User: The target is a VCBS domain-containing protein from Chromobacterium.

Target sequence: AKDGTAHDITVVVNGVNDAATFSGNDAGAVTEDLNVSAANTLDYSGKLNVADADQGQASFDTTRVDNKTNNLGSITIDADGNWHYSVDNAKVQYLGQGDTRTEVFTVYAKDGTAHDITVVVNGVND

Starting antibody Fv, each chain numbered sequentially: VH: QVQLQESGPGLVAPSQSLSITCTVSGFSLTSDFVNWVRQPPGKGLEWLGMILSNGLTAYNSALKSRLSISKDNSKSQVFLKMNSLHTDDTARYYCARSDETGMDYWGQGTTLTVSS VL: DIVLTQSPASLSASVGETVTITCRASGNVLNDLAWYQQKQGKSPQLLVYYASNLADGVPSRFSGSGSGTQYSLKINSLQPDDFGSYYCQHDFVDPPTFGGGTKLEIK

This is the structural model for those sequences.
């Protein structure tokens, strides 16, 4: 669900042959027991854009996602920047009403420039 | 070498504001997180808050209304501000880098005394 | 918030002894529990993460164990350098919290 905790990042164009720049959606949220898939997962999809102001093709390294926090879920990202977070709903059942858990992942452009994706897991028990 | 160093005013009167600076080296504030933790004399550790690599912040629930954490990535500095100080805010204040394992590097801490 | 209760609050022991410190959480923290050591006058240092993994440079005489709401730190064959305070901390739900600490003193 879209809850407005995400920030769109304004793209800043650098005047030198610079590292990749990012825009679009780098944040998501899921809620325990809400919109649970047939595989019993909580899922969120977003899209992060990558660009180089001076030139052609910028894309993501689909083989590298690092955990920045001790994550219960996982993220995949394709070359175009479509990313998908998934977590087993059973793993998050211990979150109580009003609790949150913040999960952070690092993704990379092909040039090695890093950007973090943040997903908040909301608890609802009660 | 990862290093963090806190600097602050040392002594502040009640009802005033605290501002402490954490200067870091050996890592980038755009890559890693910084936490603030305090320890009153003779007492245990209390987590105050953190700032993520993207600038989002989180705070201790009981102190949230008085705390503000910010950073300057280009200067490698993280700032802790606390308003409406009480004598109970007397403590040693630490900044610490964290990753998925926990707070793996800590500064030496700086002592704040709140006294009239 | 999850409350962590450490036991005992203080402990006296001799060099060479084995001691165990416990940490009870008010809710399941799914092994997202760390242990920190703080020597007198020094900053805390990470000892254990994910309940049982030793941080880099930590001697193998330290070990962490537990699951759910019950966790322990065991120190085999105490050395003089092991005396100080020990804190558990969870990072399962926001905000992370510390236990109240255990002071380990030389007998």
């Amino acid at each position: 669900a879209k809850d407005g905790t995400a920030h769109d990042i304004t793209v800043v164009v650098n005047g030198v042959n610079d590292a990749a720049t990012f825009s679009g959606n780098d944040a998501g949220a899921v809620t325990e027991d809400l919109n649970v898939s047939a595989a019993n997962t909580l899922d969120y999809s977003g899209k992060l854009n990558v660009a180089d102001a001076d030139q052609g093709q910028a894309s993501f390294d689909t083989t590298r996602v690092d955990n920045k926090t001790n994550n219960l879920g996982s993220i995949t990202i394709d070359a175009d920047g479509n990313w998908h977070y998934s977590v087993d709903n059973a793993k998050v059942q211990y979150l109580g009403q009003g609790d949150t858990r913040t999960e952070v992942f690092t993704v990379y452009a092909k040039d090695g420039t890093a950007h973090d994706i943040t997903v908040v897991v909301n608890g609802v028990n009660d | 070498q990862v290093q963090l160093q806190e600097s602050g005013p040392g002594l502040v009167a009640p009802s005033q504001s605290l501002s402490i600076t954490c200067t870091v080296s050996g890592f980038s504030l755009t890559s890693d997180f910084v936490n603030w933790v305090r320890q009153p004399p003779g007492k245990g550790l209390e987590w105050l808050g953190m700032i993520l690599s993207n600038g989002l912040t989180a705070y201790n629930s009981a102190l949230k209304s008085r705390l503000s954490i910010s950073k300057d990535n280009s200067k490698s500095q993280v700032f802790l501000k606390m308003n409406s100080l009480h004598t109970d805010d007397t403590a040693r204040y630490y900044c610490a880098r964290s990753d998925e394992t926990g707070m793996d590097y800590w500064g030496q801490g700086t002592t704040l005394t709140v006294s009239s | 918030d999850i409350v962590l209760t450490q036991s005992p609050a203080s402990l006296s022991a001799s060099v060479g002894e084995t001691v165990t410190i416990t940490c009870r959480a008010s809710g399941n923290v799914l092994n997202d529990l760390a242990w920190y050591q703080q020597k007198q006058g020094k900053s805390p240092q990470l000892l254990v993460y994910y309940a049982s993994n030793l941080a880099d440079g930590v001697p193998s005489r330290f070990s962490g164990s537990g699951s759910g709401t019950q966790y322990s730190l065991k120190i085999n064959s105490l050395q003089p350098d092991d005396f100080g305070s020990y804190y558990c901390q969870h990072d399962f739900v926001d905000p992370p919290t510390f236990g109240g600490g255990t002071k380990l003193e030389i007998k």

All structures and outcomes here come from computation, not from experiment.

What happens with isoleucine in place of VH Phe33 and lysine in place of VH Glu100?

Expert: This candidate is predicted to stabilize the complex and becomes the incumbent. In CDR-H3, Lys100 keeps glutamate's backbone hydrogen bond to target Lys68 and extends its reach along that loop from Thr69 to Asn70. Ile33, in CDR-H1, gives up the ring's contacts with target Thr69 and Val104. Neither substitution can be credited separately.

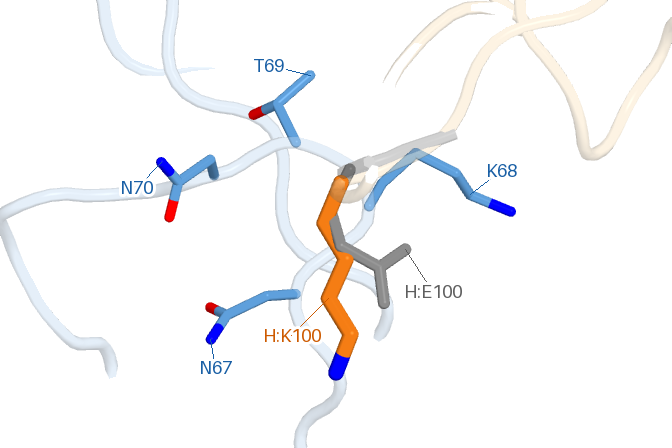
Lysine in place of VH Glu100 beside target Lys68, Thr69 and Asn70, with the old side chain gray, the new orange and the target blue. The close-ups each come from a single predicted structure, whose polar contacts are dashed; only those that persist from model to model count as bonds in the text.

User: What about phenylalanine in place of VH Ile33, glutamine in place of VH Asn54 and isoleucine in place of VL Val93?

Expert: Predicted stability is essentially unchanged, so the incumbent stays. Phe33 recovers target Thr69 and Val104, and Ile93 in CDR-L3 reaches target Asp99. In CDR-H2, Gln54 trades a hydrogen bond to target Thr118 for contact with His115 and Asp116. Gains and losses may cancel.

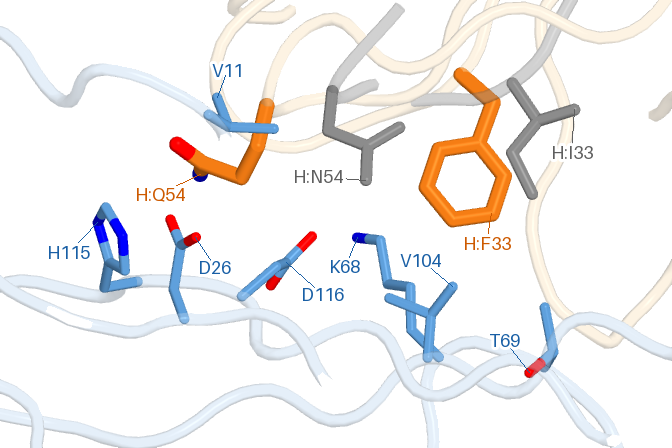
VH Phe33 and Gln54 near target Lys68, Thr69, Val104, His115 and Asp116.

User: Next, alanine in place of VH Ser53, with methionine in place of Leu30, tyrosine in place of Phe92 and tryptophan in place of Asp94 in VL?

Expert: This candidate is far less likely to bind, by the model, and has no reliable placement. Alanine cannot make serine's hydrogen bond to target Asp116, and the VL substitutions alter residues meeting target Tyr94, Leu95 and the Thr100–Thr102 strand. The cause remains unresolved.

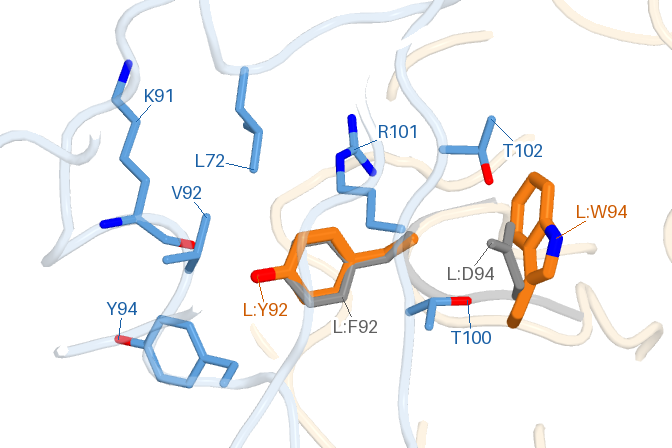
VL Trp94 and Tyr92, overlaid on the incumbent's pose, near target Tyr94 and Thr100–Thr102.

User: And serine in place of VH Lys100, with asparagine in place of VL Asp94?

Expert: The pair is computed to be neutral and is not kept. Ser100 retains the backbone bond to target Lys68, while Asn94 still hydrogen-bonds to target Thr100 and Thr102. Neither charge seems essential in this combination.

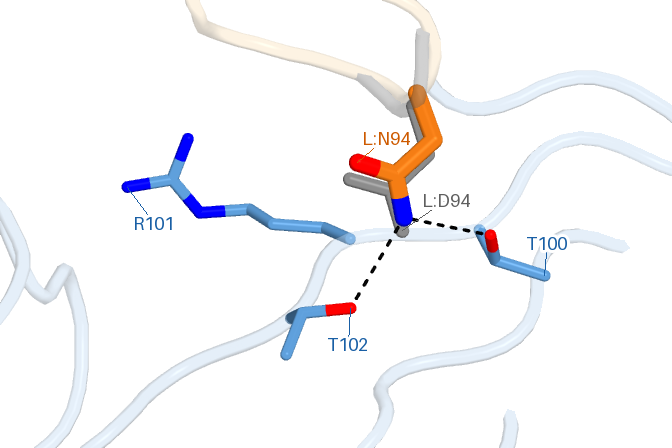
VL Asn94 beside target Thr100, Arg101 and Thr102.

User: Suppose VH has arginine in place of Ser31, phenylalanine in place of Ile33 and glutamine in place of Asn54, and VL has isoleucine in place of Val93?

Expert: These are computed to be favorable, and all enter the incumbent. The last three were neutral together, which points to Arg31. It keeps serine's backbone bond to target Lys68, and its long, positive side chain adds a salt bridge to Asp116, a hydrogen bond to Thr106 and contact with Ala114 on the target's strands. That apparently outweighs sitting near Lys68's like charge.

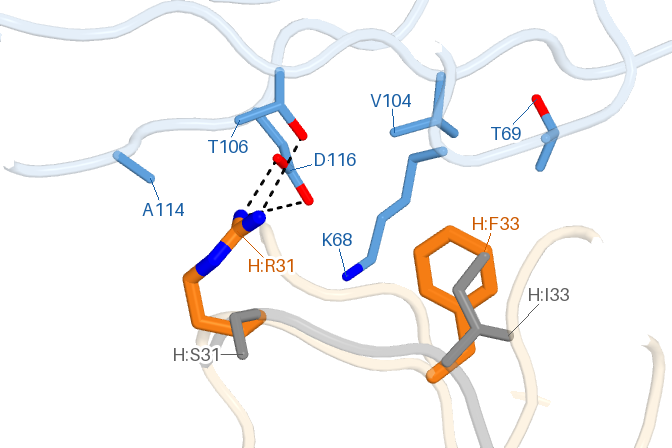
VH Arg31 and Phe33 among target Lys68, Val104, Thr106, Ala114 and Asp116.

User: How does phenylalanine in place of VH Lys100 fare, with threonine in place of VL Asn28?

Expert: The pair is predicted to destabilize the complex. Phe100 holds the backbone bond to target Lys68 but loses Thr69 and Asn70, so a bulky ring may suit this polar loop poorly. Thr28, in CDR-L1, still touches target Tyr94.

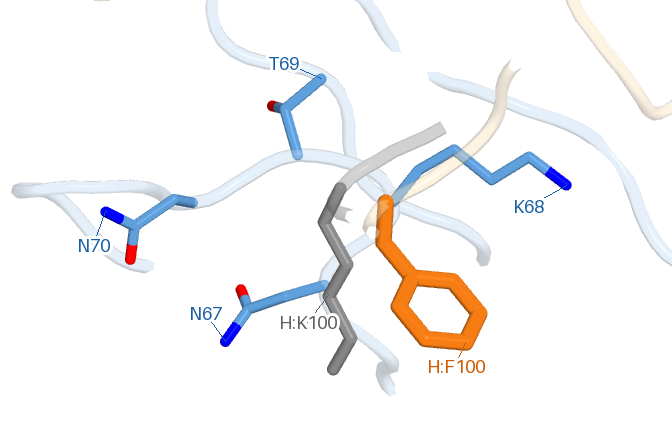
VH Phe100 by the target loop from Asn67 to Asn70.

User: What of serine in place of VH Gln54 and isoleucine in place of VL Phe92?

Expert: Binding becomes less likely, by the model. Ser54 leaves target Asp116 and only grazes Thr118. Ile92 hydrogen-bonds through its backbone but lacks the ring's packing against target Leu95 and Arg101, while VL Asn28 loses target Tyr94. Both smaller side chains plausibly cover too little surface.

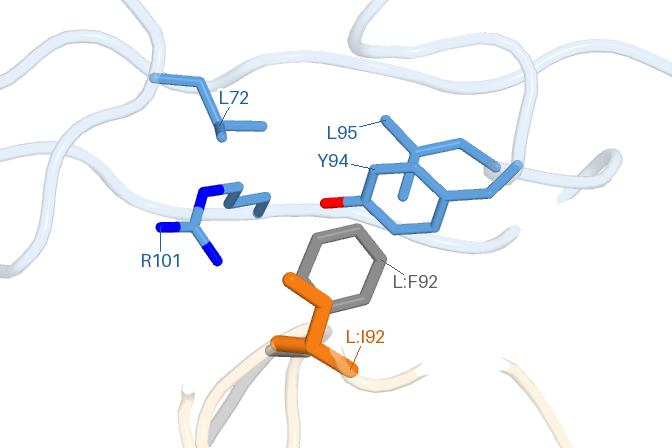
VL Ile92 near target Tyr94, Leu95 and Arg101.

User: Now histidine in place of VH Gln54 and, in VL, valine in place of Phe92, lysine in place of Ile93 and leucine in place of Asp94?

Expert: The set is computed to be strongly unfavorable. His54 hydrogen-bonds to target Thr118 and Lys93 pairs with target Asp99, but Val92 loses target Leu95, and Leu94 keeps only its backbone bond to target Thr100. The binder shifts, breaking the salt bridges from VH Arg31 to target Asp116 and VL Asp32 to target Arg101.

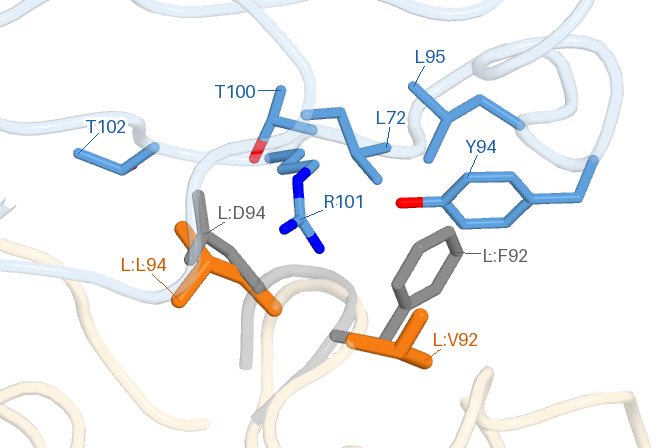
VL Val92 and Leu94 near target Tyr94, Leu95 and Thr100–Thr102.

User: How about glycine in place of VH Ser98, tyrosine in place of VL Asp94 and histidine in place of VL Pro96?

Expert: The candidate is more likely to bind, by the model, and takes over as incumbent. Tyr94 preserves the backbone bond to target Thr100 and a hydrogen bond to Thr102, while lying against Arg101 and Thr102. VH Leu52 and Leu56 also close onto target Thr102. A ring with a hydroxyl may suit this strand by combining packing and polarity. Gly98 and His96 make no lasting target contact, but could contribute through loop shape.

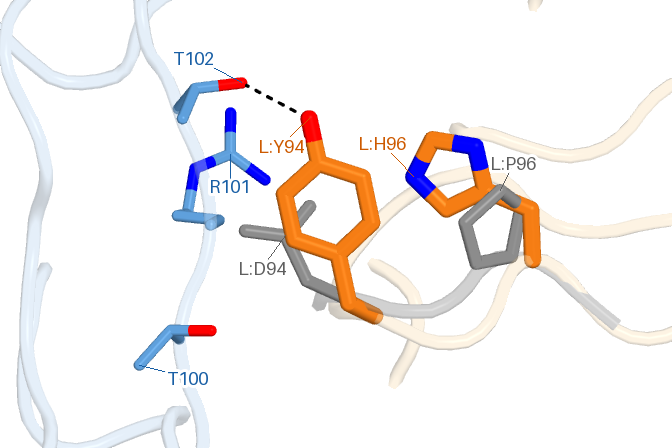
VL Tyr94 and His96 with target Thr100, Arg101 and Thr102.

User: What follows from lysine in place of VH Arg31, glycine in place of VL Asp32 and methionine in place of VL Tyr94?

Expert: Marked destabilization is predicted. Lys31, although positive, misses target Asp116 and Ala114. Gly32 has no side chain to bond with target Asn70 or Arg101, and Met94 retains only the backbone link to target Thr100. The losses span both chains, and their shares are unknown.

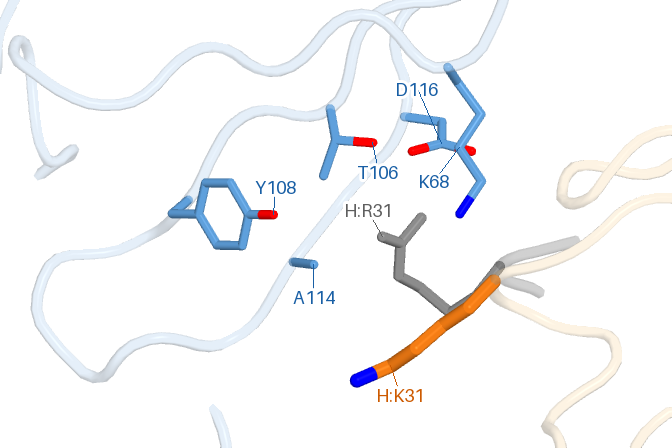
VH Lys31 near target Lys68, Ala114 and Asp116.

User: And threonine in place of VH Ser53, with phenylalanine in place of VL Tyr50?

Expert: Binding is about as likely as before, by the model, and the incumbent stands. Threonine's hydroxyl bonds to target Asp116 as serine's does. In CDR-L2, Phe50 still rests against target Asn70, suggesting tyrosine's hydroxyl is dispensable.

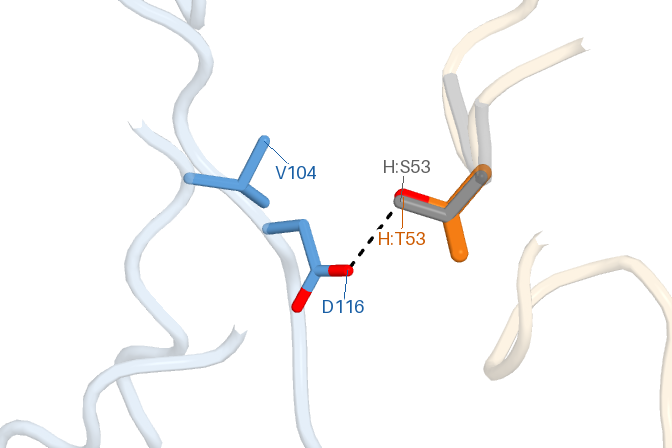
VH Thr53 beside target Val104 and Asp116.

User: Consider asparagine in place of Arg31 and serine in place of Lys100 in VH, with asparagine in place of Ile93 and aspartate in place of Tyr94 in VL.

Expert: Together they are computed to be unfavorable. Asn31 loses the salt bridge to target Asp116, while Ser100 stays bonded to target Lys68. Asn93 and Asp94 hydrogen-bond to the target but surrender packing from Leu95 to Thr102. Those bonds apparently cannot make up the losses.

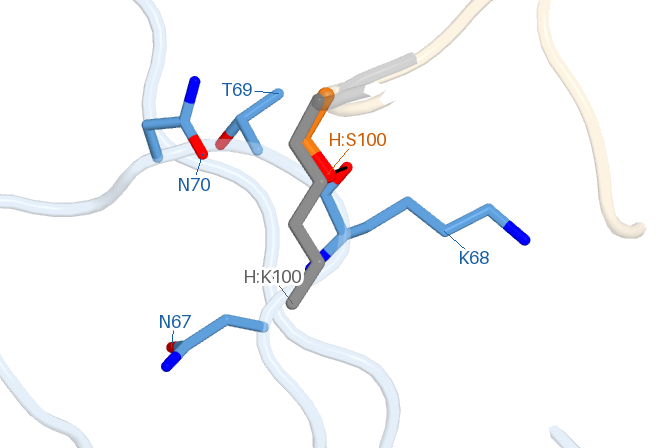
VH Ser100 alongside target Asn67, Lys68, Thr69 and Asn70.

User: Within VH, what about aspartate in place of Arg31, glutamate in place of both Phe33 and Gln54, and proline in place of Lys100?

Expert: The computed effect is severely unfavorable, with no dependable binding arrangement. Acids at 31 and 54 could repel target Asp116, and Glu33 removes the ring covering target Val104. Proline lacks a backbone NH, which might disrupt the bond to target Lys68.

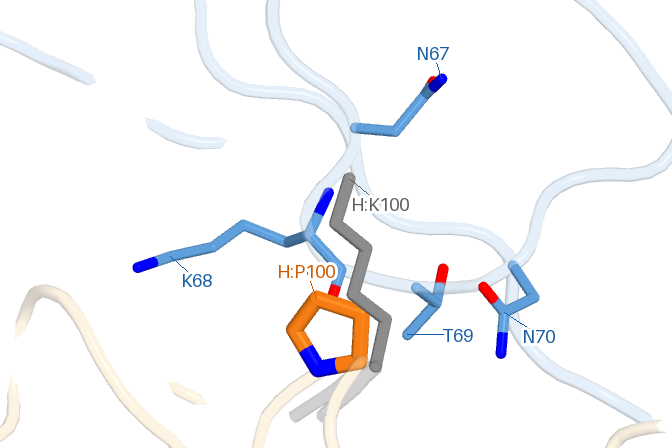
VH Pro100, superimposed on the incumbent's pose, by target Asn67–Asn70.

User: And glutamine in place of VH Leu52, glutamine in place of VL Ile93 and lysine in place of VL Tyr94?

Expert: They are predicted to destabilize the complex greatly, leaving its geometry uncertain. All replace side chains that nestle against target Leu95 or Asp99–Thr102 with flexible polar ones, and Lys94 might repel target Arg101.

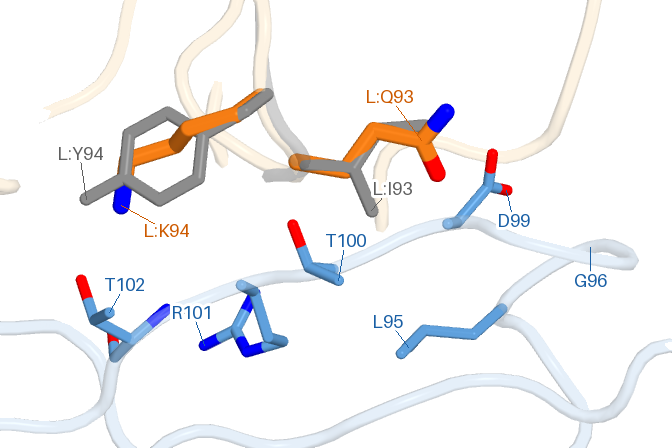
VL Lys94 and Gln93, overlaid on the incumbent's pose, near target Leu95 and Asp99–Thr102.

User: What does isoleucine in place of VH Leu52 do, with arginine in place of VH Lys100?

Expert: The pair makes binding less likely, by the model. Arg100 keeps lysine's contacts and adds target Asn67. Ile52 moves from target Thr102 to Thr118, and VH Leu56 loses Thr102 too, so the altered branching may be the problem.

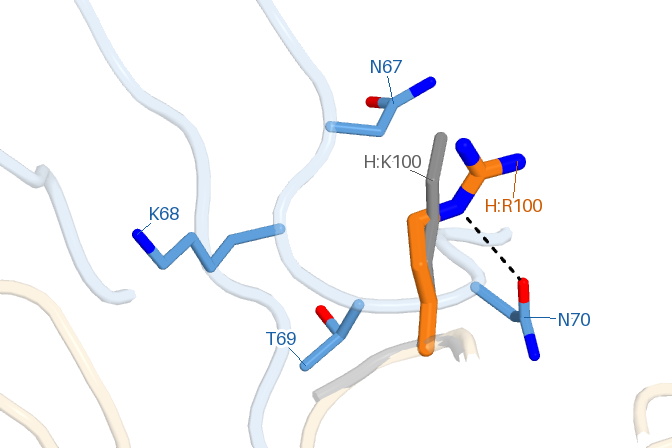
VH Arg100 next to target Asn67, Lys68 and Thr69.

User: What about asparagine in place of VH Gln54, serine in place of VH Lys100 and leucine in place of VL Tyr94?

Expert: A less stable complex is predicted. Asn54 leaves target Asp116 and just brushes Thr118, while Ser100 maintains the bond to target Lys68. Leu94 loses target Arg101 and Thr102, suggesting that hydrophobicity alone cannot replace tyrosine.

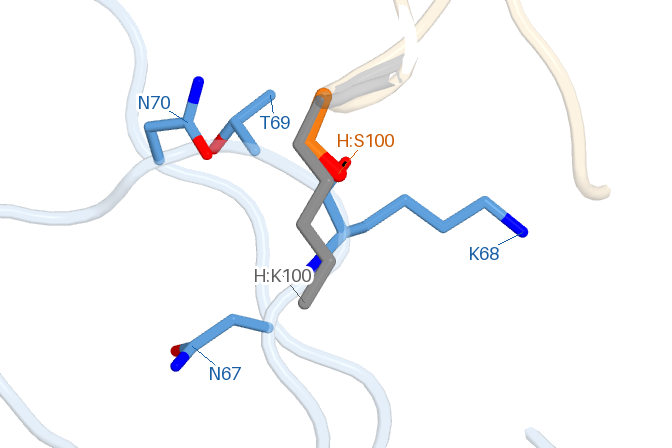
VH Ser100 facing the target's Asn67–Asn70 loop.

User: Which design comes out best, and what does this target want?

Expert: The incumbent carrying VH Arg31, Gln54, Gly98 and Lys100 with VL Ile93, Tyr94 and His96 is far more likely to bind than the starting design, by the model.

Its sequence: VH: QVQLQESGPGLVAPSQSLSITCTVSGFSLTRDFVNWVRQPPGKGLEWLGMILSQGLTAYNSALKSRLSISKDNSKSQVFLKMNSLHTDDTARYYCARGDKTGMDYWGQGTTLTVSS VL: DIVLTQSPASLSASVGETVTITCRASGNVLNDLAWYQQKQGKSPQLLVYYASNLADGVPSRFSGSGSGTQYSLKINSLQPDDFGSYYCQHDFIYPHTFGGGTKLEIK

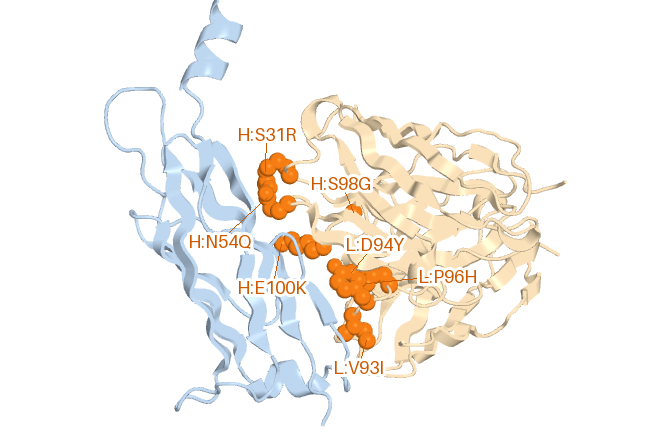
The final complex, with the target pale blue, the binder pale orange and side chains differing from the start as orange spheres.

The predictions favor arginine at VH 31 and a small hydroxyl side chain at VH 53, both engaging target Asp116. VH Asp32 pairs with target Lys68, and VL Asp32 with target Arg101. VH 100 bonds to target Lys68 through its backbone, with lysine retained and serine tolerated in one combination.

The favored packing comes from VL Phe92 and Ile93 around target Tyr94, Leu95 and Asp99, and from VL Tyr94 with VH Leu52 and Leu56 around target Thr102. VL 94 appears to need hydrogen-bonding ability, ideally on a ring.

The predictions disfavor acids near target Asp116, proline or phenylalanine at VH 100, smaller side chains at VL 92, and leucine, methionine, lysine or tryptophan at VL 94, though each appears only alongside other substitutions.